Designing a minibinder for a bacterial nucleoside 2-deoxyribosyltransferase

The starting design is an 89-residue minibinder that lays its first two helices against the target, a bacterial nucleoside 2-deoxyribosyltransferase. All structures and outcomes here come from a predictive model, not from experiment, so real binding may differ.

Target sequence: MEDKGTPKVYLAVPIVNYYDSEITSLLGKILTDLGFEISSPWVLSGKDVGKTPEEIFFRDINAVKDSDILLAEISKPSHGVGMEVMQAYVSKKRIILVAREDSNISFLVRGIPGAILVEYSDYVDLEGKLRKILKEMTLL

Starting binder sequence: MTYEEFLKKFARILYETDEKLEEAIENAEDEEEKARREDAWAESEEQGAVIFLTAAELEENSDSDSPEFKEALDQLIEVIEAVIDILLQ

In silico complex, binder last:
């Protein structure tokens, strides 16, 4: 019986404003520990060097289309993350949204059919919930 | 315009809007003006996401070579430009 291949996850986090290297590193570690390929590795470094905004945006949108799952941290607003989530929805990707419990999450993203919203109180809570959801997705 | 041209122009508009709003927040004279400018940033983000969603749904569900699709993308650029003009006043 053949595996379906390594699932690809687009990790969507704010880079320009509100970049949080601690949560980004945690999410990246969870994904790699569970055997996912990260289709957006540039977010782990936190900066894009030598690229125009157009080049970044086009690269990012195409990487979302090329992924199986979008995992987005949405506690703070971000133009890039919002558009990446919308692209994942239109492209019929599986969507996981993680947000702090005290976040004011936009009504648009809360209404995405089939998206999984993971609200968390701290990083231990986030990790436990997210690992369970991701393990269940790999049984497909 | 083509969808590729739309994406490039849309990204440029939002990048420039981020820079203008960041500067405006830094230059706010008091906490009320800062809060108003932060609210404008959040509104710009949501409106940008709505307009992008509209364009992305059209691209996924339309003949990308059709004149109607290309004209719709032109109109969406006009809409985001008008929205940003209002928010930056």
């Amino acid at each position: 019986m053949e595996d379906k291949g390594t699932p690809k996850v687009y990790l969507a986090v704010p880079i320009v404003n509100y970049y949080d290297s601690e949560i980004t590193s945690l999410l990246g570690k969870i994904l790699t520990d569970l055997g996912f390929e990260i289709s957006s590795p540039w977010v782990l470094s936190g900066k894009d060097v030598g690229k125009t905004p157009e080049e970044i945006f086009f690269r990012d949108i195409n990487a979302v289309k090329d992924s199986d799952i979008l995992l987005a941290e949405i506690s703070k607003p971000s133009h890039g993350v919002g558009m990446e989530v919308m692209q994942a929805y239109v492209s019929k990707k599986r969507i996981i949204l993680v947000a702090r419990e005290d976040s004011n999450i936009s009504f648009l993203v809360r209404g995405i059919p089939g998206a999984i919203l993971v609200e968390y109180s701290d990083y231990v809570d986030l990790e436990g919930k997210l690992r369970k959801i991701l393990k269940e997705m790999t049984l497909l | 315009m083509t969808y590729e041209e739309f994406l490039k122009k849309f990204a440029r508009i939002l990048y420039e809007t981020d820079e203008k709003l960041e500067e405006a927040i830094e230059n706010a004279e008091d906490e009320e003006e800062k809060a108003r400018r932060e609210d404008a940033w959040a509104e710009s983000e949501e409106q940008g996401a709505v307009i992008f969603l509209t364009a992305a749904e059209l691209e996924e569900n339309s003949d990308s070579d059709s004149p109607e699709f290309k004209e719709a993308l032109d109109q969406l650029i006009e809409v985001i430009e008008a929205v940003i003009d209002i928010l930056l006043q």

On the binder's first helix, Leu7 and Ala11 lie against target Phe57, Arg12 pairs with target Glu54, and Leu14 and Asp18 meet target His79. On the second, Glu45 rests along the target loop leading into His79, while Phe52, Leu53 and Ala56 cover a largely nonpolar surface that includes target Met83, Met86 and Val90. Every swap is made in the binder, on the running best, which is initially this design.

Design 1 combines L7F and E45H. Leu7 packs against target Phe57 and Phe58, while Glu45 contacts target Pro77, Ser78 and His79, with a backbone hydrogen bond to the last. Is predicted binding gained or reduced?

Result: Greatly reduced. The model cannot place the variant reliably, so its contacts are unknown. Either new ring could fit poorly, and the pairing prevents blaming just one.

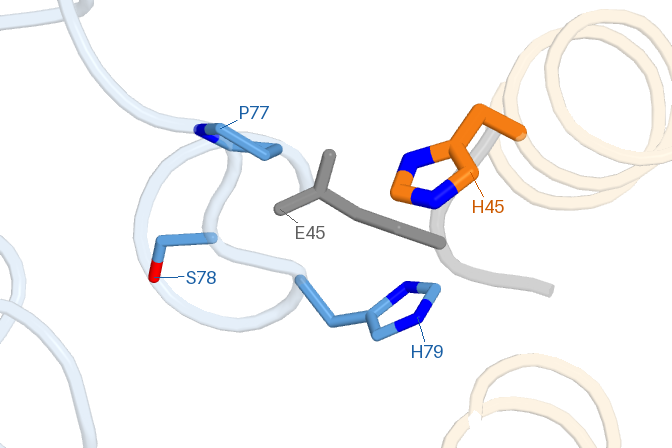
The E45H swap beside target Pro77, Ser78 and His79, with the old side chain gray, the new one orange and target residues blue. Here and below, any dashes link polar atoms that lie close in one sampled model; some don't hold up in repeat predictions, and the text doesn't count them.

Design 2 carries Y3L and D18H. Tyr3 has no consistent contact with the target, whereas Asp18 touches and hydrogen-bonds to target His79. Claim: this variant and the running best are predicted to bind about equally. True or false?

Result: False; it is predicted to bind far worse, and no trustworthy binding mode emerges. Losing the carboxylate that partners target His79 is a plausible cause, though Tyr3 might also support the binder's fold.

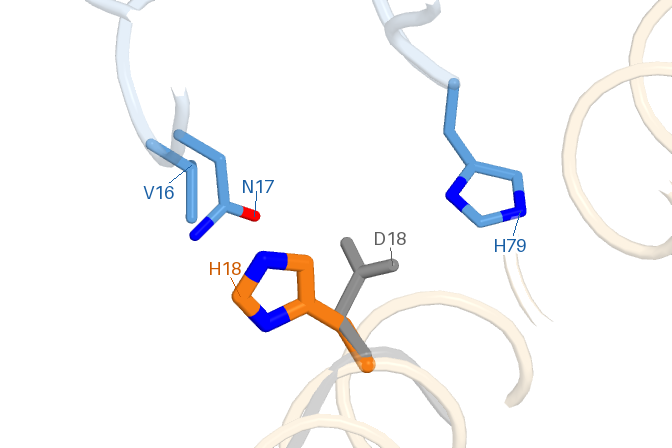
D18H near target Val16, Asn17 and His79, with the variant laid onto the earlier design's pose.

Design 3 makes the single swap A11F in the first helix, where Ala11 sits against target Phe57. Is this predicted to be an improvement on the running best?

Result: No, a step backward, with the binder's placement left uncertain. Alanine offers only a methyl group, and the helix probably lies too close to the target here to admit a phenyl ring.

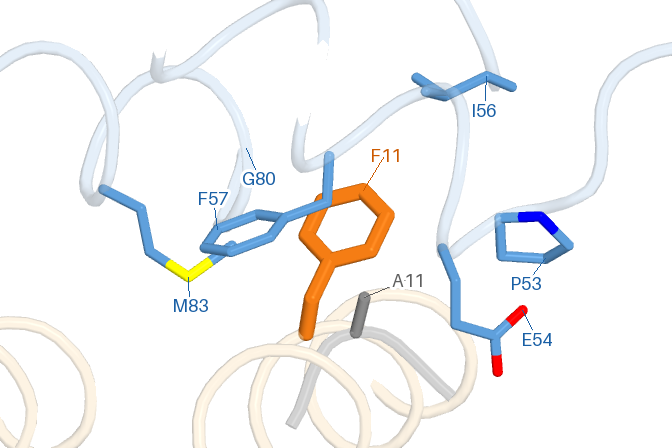
A11F among target Pro53, Glu54, Ile56, Phe57, Gly80 and Met83.

Design 4 pairs R12A with E60M. Arg12 lies on target Pro53 and Glu54 and forms a salt bridge with the latter; Glu60 only grazes target Val90. Is the variant expected to outperform the running best at binding?

Result: No, it is expected to underperform, and its position on the target is unresolved. Alanine cannot form the salt bridge, making R12A the likelier cause, but the swaps are not separated.

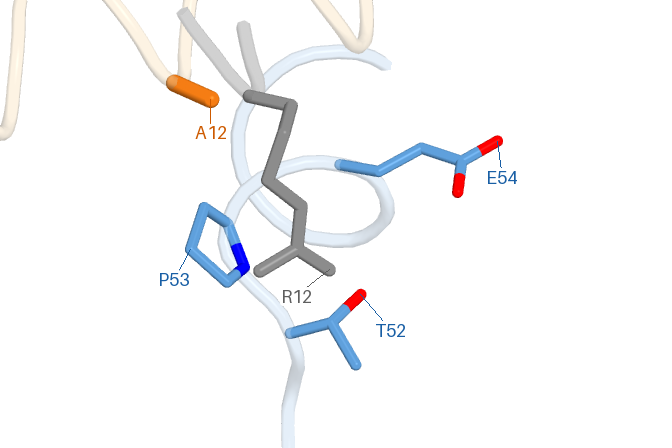
R12A beside target Thr52, Pro53 and Glu54.

Design 5 introduces E19Q and V50L. Glu19, in the first helix, makes no lasting target contact, and Val50, in the second, just brushes target Leu108. Is modelled binding gained or reduced?

Result: Gained, and this becomes the running best. Leu50 packs against target Leu108, Gln19 lightly touches target Val16 and Asn17, and binder Glu46 gains a hydrogen bond to the target's Leu108 backbone. Leucine's longer reach may close a hydrophobic gap, although either swap could contribute.

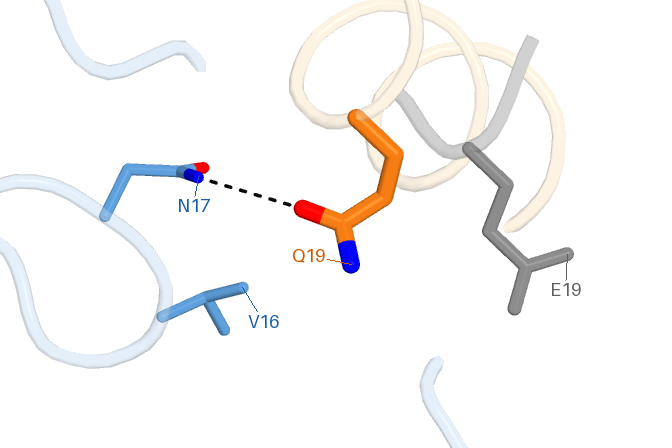
E19Q next to target Val16 and Asn17.

Design 6 makes E45I and F52A. Glu45 runs along target Pro77, Ser78 and His79, now hydrogen-bonding to the Ser78 backbone. Phe52 nestles among target Phe57, Ile61, Met83, Met86 and Gln87. Claim: predicted binding stays about the same. True or false?

Result: False; it is predicted to be far worse, with no dependable pose. One swap removes a hydrogen-bonding group and the other a ring in a broad hydrophobic contact, so either loss might suffice.

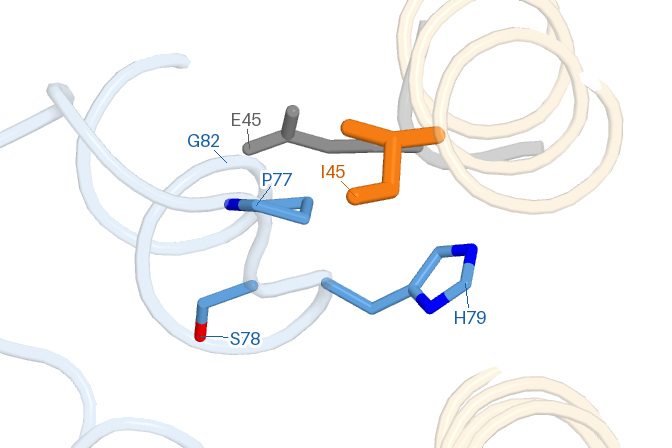
E45I beside target Pro77, Ser78, His79 and Gly82.

Design 7 puts A42I and G48A into the second helix. Ala42 scarcely reaches target Pro77, and Gly48 has no regular contact. Would you expect the model to rate this an improvement on the running best?

Result: Yes, an improvement, and both swaps are kept. Ile42 packs on target Pro77, Asn104 and Ser106, and Ala48 on target Met83. Binder Asp39 gains a hydrogen bond to target Asn104. Binder Glu45 shifts toward target Gly82, giving up its Pro77 contact and Ser78 bond, and binder Ser44 loses a backbone hydrogen bond with target His79. The added packing seems to outweigh these losses, and alanine may also steady the helix.

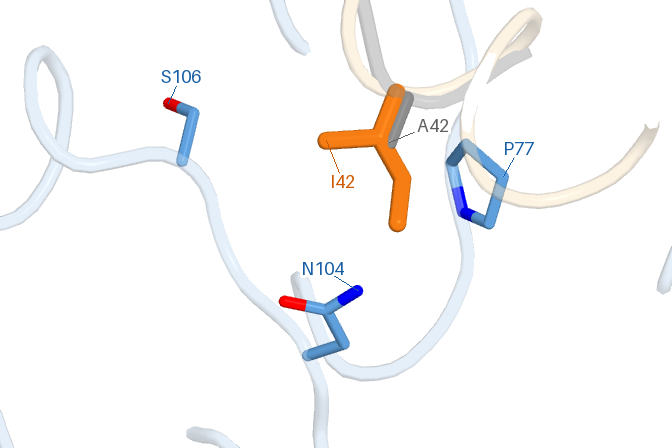
A42I with target Pro77, Asn104 and Ser106.

Design 8 tests A56Q alone. Ala56, farther along the second helix, rests on target Val90. Does the variant outperform the running best in predicted binding?

Result: Yes, it outperforms, and Gln56 is carried forward. It still packs on target Val90, so the contacts do not readily explain the gain. A longer side chain with a polar tip may suit a spot close to target Gln87.

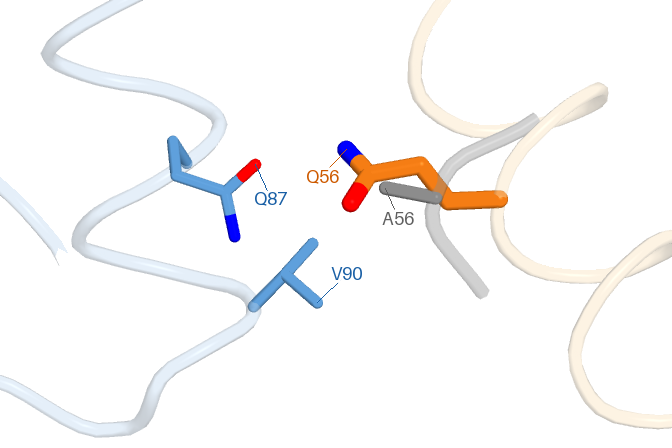
A56Q beside target Gln87 and Val90.

Design 9 makes K8R in the first helix, where Lys8 lies against target Glu54 and Phe58. Is predicted binding gained or reduced?

Result: Neither; it is essentially unchanged, and Lys8 stays. Arginine touches the same residues, and both side chains are long and positively charged, which apparently makes them interchangeable here.

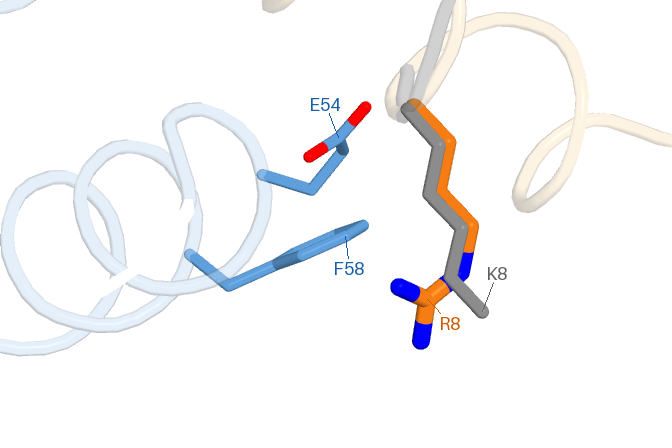
K8R next to target Glu54 and Phe58.

Design 10 makes R12K. Arg12 packs on target Pro53 and Glu54 and is salt-bridged to Glu54. Claim: the variant and the running best are expected to bind about equally. True or false?

Result: False; the variant is expected to bind far worse. Lys12 only skims those residues, and the salt bridge is gone. Binder Ala48 also loses target Met83, and binder Phe52 loses target Ile61. Charge alone appears insufficient: arginine's reach and flat guanidinium group may help seat the whole binder.

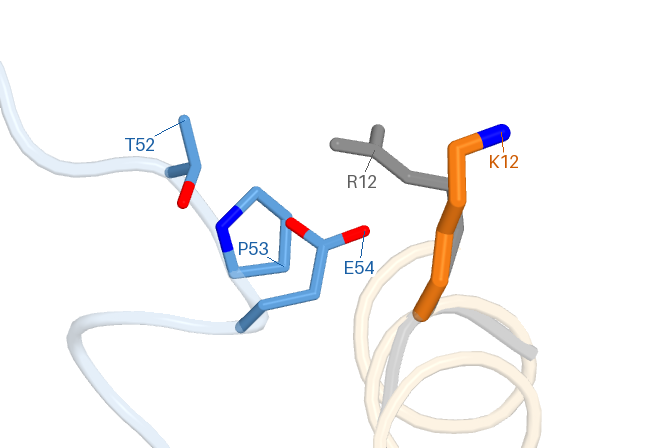
R12K beside target Thr52, Pro53 and Glu54.

Design 11 combines R12I and A48F. Arg12 holds its contacts with target Pro53 and Glu54, and Ala48 touches target Met83. Is this variant predicted to improve on the running best?

Result: No, a step backward. Ile12 keeps only target Pro53, while Phe48 packs on target His79 and Met83. Binder Leu14 and Trp41 gain contacts with target His79, and Leu14 also with target Phe57, but binder Gln56 leaves target Val90. The extra packing probably cannot repay the missing salt bridge, though Phe48's own effect is unknown.

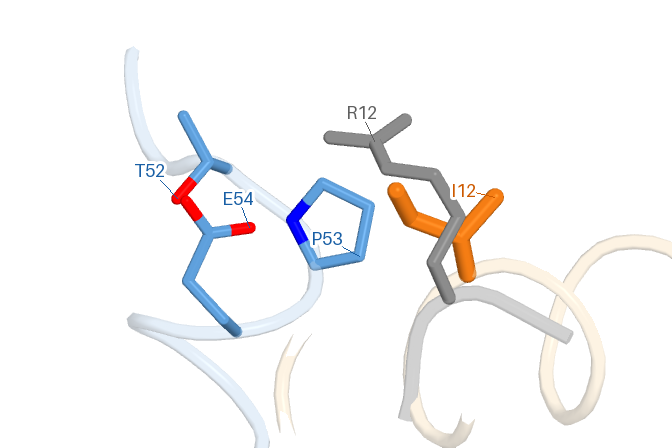
R12I beside target Thr52, Pro53 and Glu54.

Design 12 makes A49M in the second helix, where Ala49 contacts only target Met86. Does it outperform the running best in modelled binding?

Result: Yes, it outperforms and becomes the running best. Met49 reaches target Gly82, Met83, Val85, Met86, Leu108 and Val109. Binder Glu45 gains a hydrogen bond to the target's Gly82 backbone, and binder Glu46 packs on target Leu108, bonding to its backbone instead of Phe107's. Flexible, nonpolar methionine likely fills a pocket that alanine leaves empty.

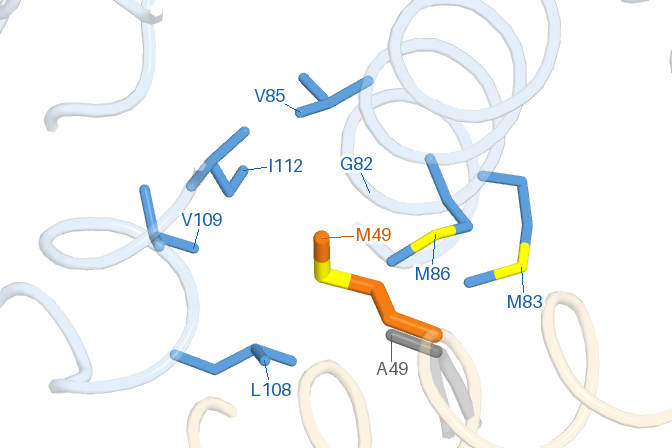
A49M among target Gly82, Met83, Val85, Met86, Leu108, Val109 and Ile112.

Design 13 makes E22Q. Glu22, in the first helix, touches target Asn17 and hydrogen-bonds to it. Is computed binding gained or reduced?

Result: Neither; it is about the same, so Glu22 remains. Glutamine preserves both interactions, suggesting that the neutral asparagine needs no charged partner.

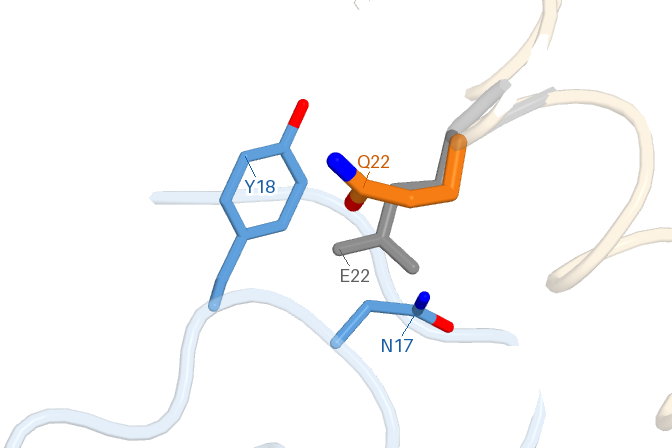
E22Q near target Asn17 and Tyr18.

Design 14 combines I42A and M49A. Ile42 covers target Pro77, Asn104 and Ser106, and Met49 occupies the pocket between target Met86 and Leu108. Claim: this variant matches the running best in predicted binding. True or false?

Result: False; it is predicted to bind far worse. Ala42 hardly meets target Pro77, Ala49 retains only target Met86, and binder Phe52 loses target Gln87. This fits the view that both larger side chains fill useful space, though only position 49 has been tested alone.

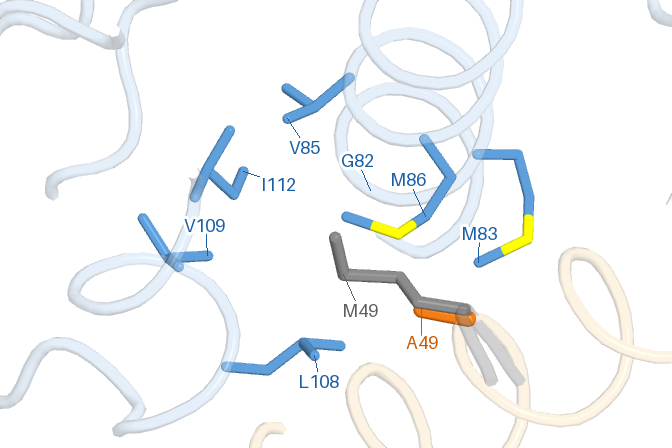
M49A among target Gly82, Met83, Val85, Met86, Leu108, Val109 and Ile112.

Design 15 makes E22D, shortening the side chain that contacts and hydrogen-bonds to target Asn17. Is the variant predicted to be an improvement on the running best?

Result: No, roughly equal, and Glu22 is retained. Aspartate makes the same contacts, so this site seems tolerant of length as well as charge.

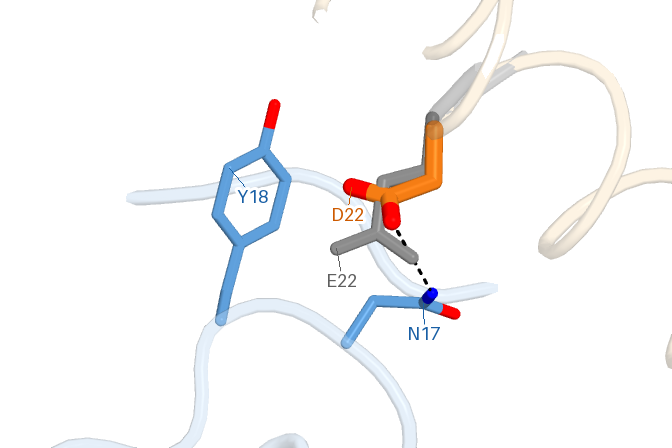
E22D near target Asn17 and Tyr18.

Design 16 pairs A11G with E45N. Ala11 sits on target Phe57; Glu45 lies along target Ser78, His79 and Gly82, hydrogen-bonding to the Gly82 backbone. Is the variant expected to outperform the running best at binding?

Result: No, it is expected to underperform badly. Gly11 makes only faint contact with target Phe57, and Asn45 keeps target His79 but bonds to the Ser78 backbone instead. Binder Glu46 trades its bond with target Leu108 for one with Ser106, binder Met49 loses target Val85, and binder Glu4 picks up target Phe58. Glycine may loosen the helix, and asparagine may be too short to reach Gly82.

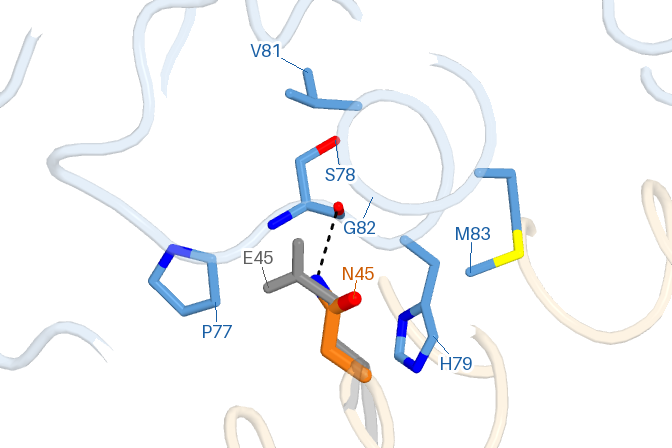
E45N with target Pro77, Ser78, His79, Val81, Gly82 and Met83.

Design 17 introduces L14R and E46K. Leu14 packs against target His79 and Met83, and Glu46 touches target Leu108 and hydrogen-bonds to its backbone. Is predicted binding gained or reduced?

Result: Sharply reduced, and the model settles on no convincing arrangement. Arginine would put a charge in a nonpolar contact, while lysine cannot accept a hydrogen bond as glutamate can. Either could be responsible.

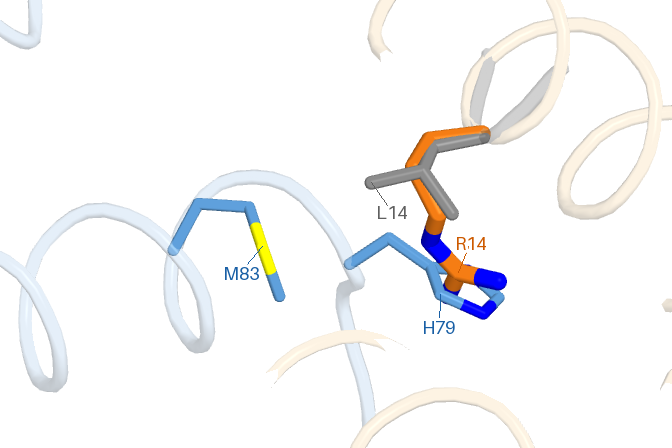
L14R near target His79 and Met83, with the variant laid onto the earlier design's pose.

Design 18 makes A11L and D39W. Ala11 contacts target Phe57, and Asp39, in the second helix, hydrogen-bonds to target Asn104. Claim: the variant and the running best are predicted to bind about equally. True or false?

Result: False; it is predicted to bind far worse. Leu11 still meets target Phe57, and Trp39 lies on target Asn104 without the hydrogen bond. Binder Glu38 and Glu46 gain bonds to target Asn104 and Ser106 respectively, but binder Lys8, Arg12 and Ala48 lose target Phe58, Pro53 and Met83. Leucine may wedge the first helix outward, although tryptophan could share the blame.

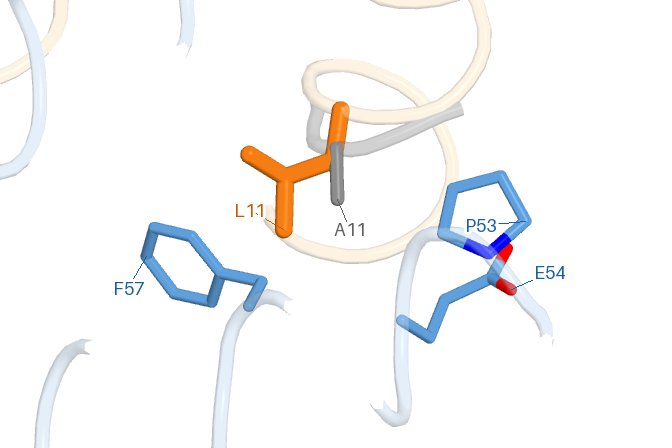
A11L beside target Pro53, Glu54 and Phe57.

The best overall is design 12, which carries E19Q, A42I, G48A, A49M, V50L and A56Q. It has a confidently modelled interface and is predicted to bind far better than the start.

Final binder sequence: MTYEEFLKKFARILYETDQKLEEAIENAEDEEEKARREDAWIESEEQAMLIFLTAQELEENSDSDSPEFKEALDQLIEVIEAVIDILLQ

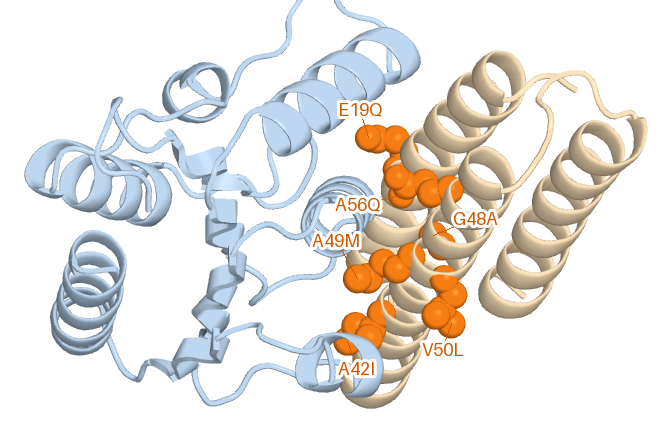
The whole final complex, with the target pale blue, the binder pale orange and side chains that differ from the start as orange spheres.

The predictions favor a binder that fills the target's hydrophobic surface around Phe57, Met83, Met86 and Leu108. Methionine at binder position 49 has the clearest support, alongside Phe52 and Leu14, which contact the same surface. Ile42, Ala48 and Leu50 add packing, though each arrived with another swap. Glutamine is preferred to alanine at 56, and in the final model it hydrogen-bonds to target Gln87.

Around that core, the predictions favor arginine at binder position 12 for target Glu54, aspartate at 18 for target His79, and glutamates at 45 and 46 for the target backbone at Gly82 and Leu108; the evidence for these acidic residues comes from paired swaps. Position 11 appears to need alanine, small but still able to touch target Phe57. Position 8 accepts lysine or arginine, and 22 accepts glutamate, glutamine or aspartate. The changes to avoid, by these predictions, are bulk or glycine at 11, any of the tested replacements for Arg12, even lysine, and probably positive charge at 14 or 46 or trimming the large side chains at 42, 49 and 52.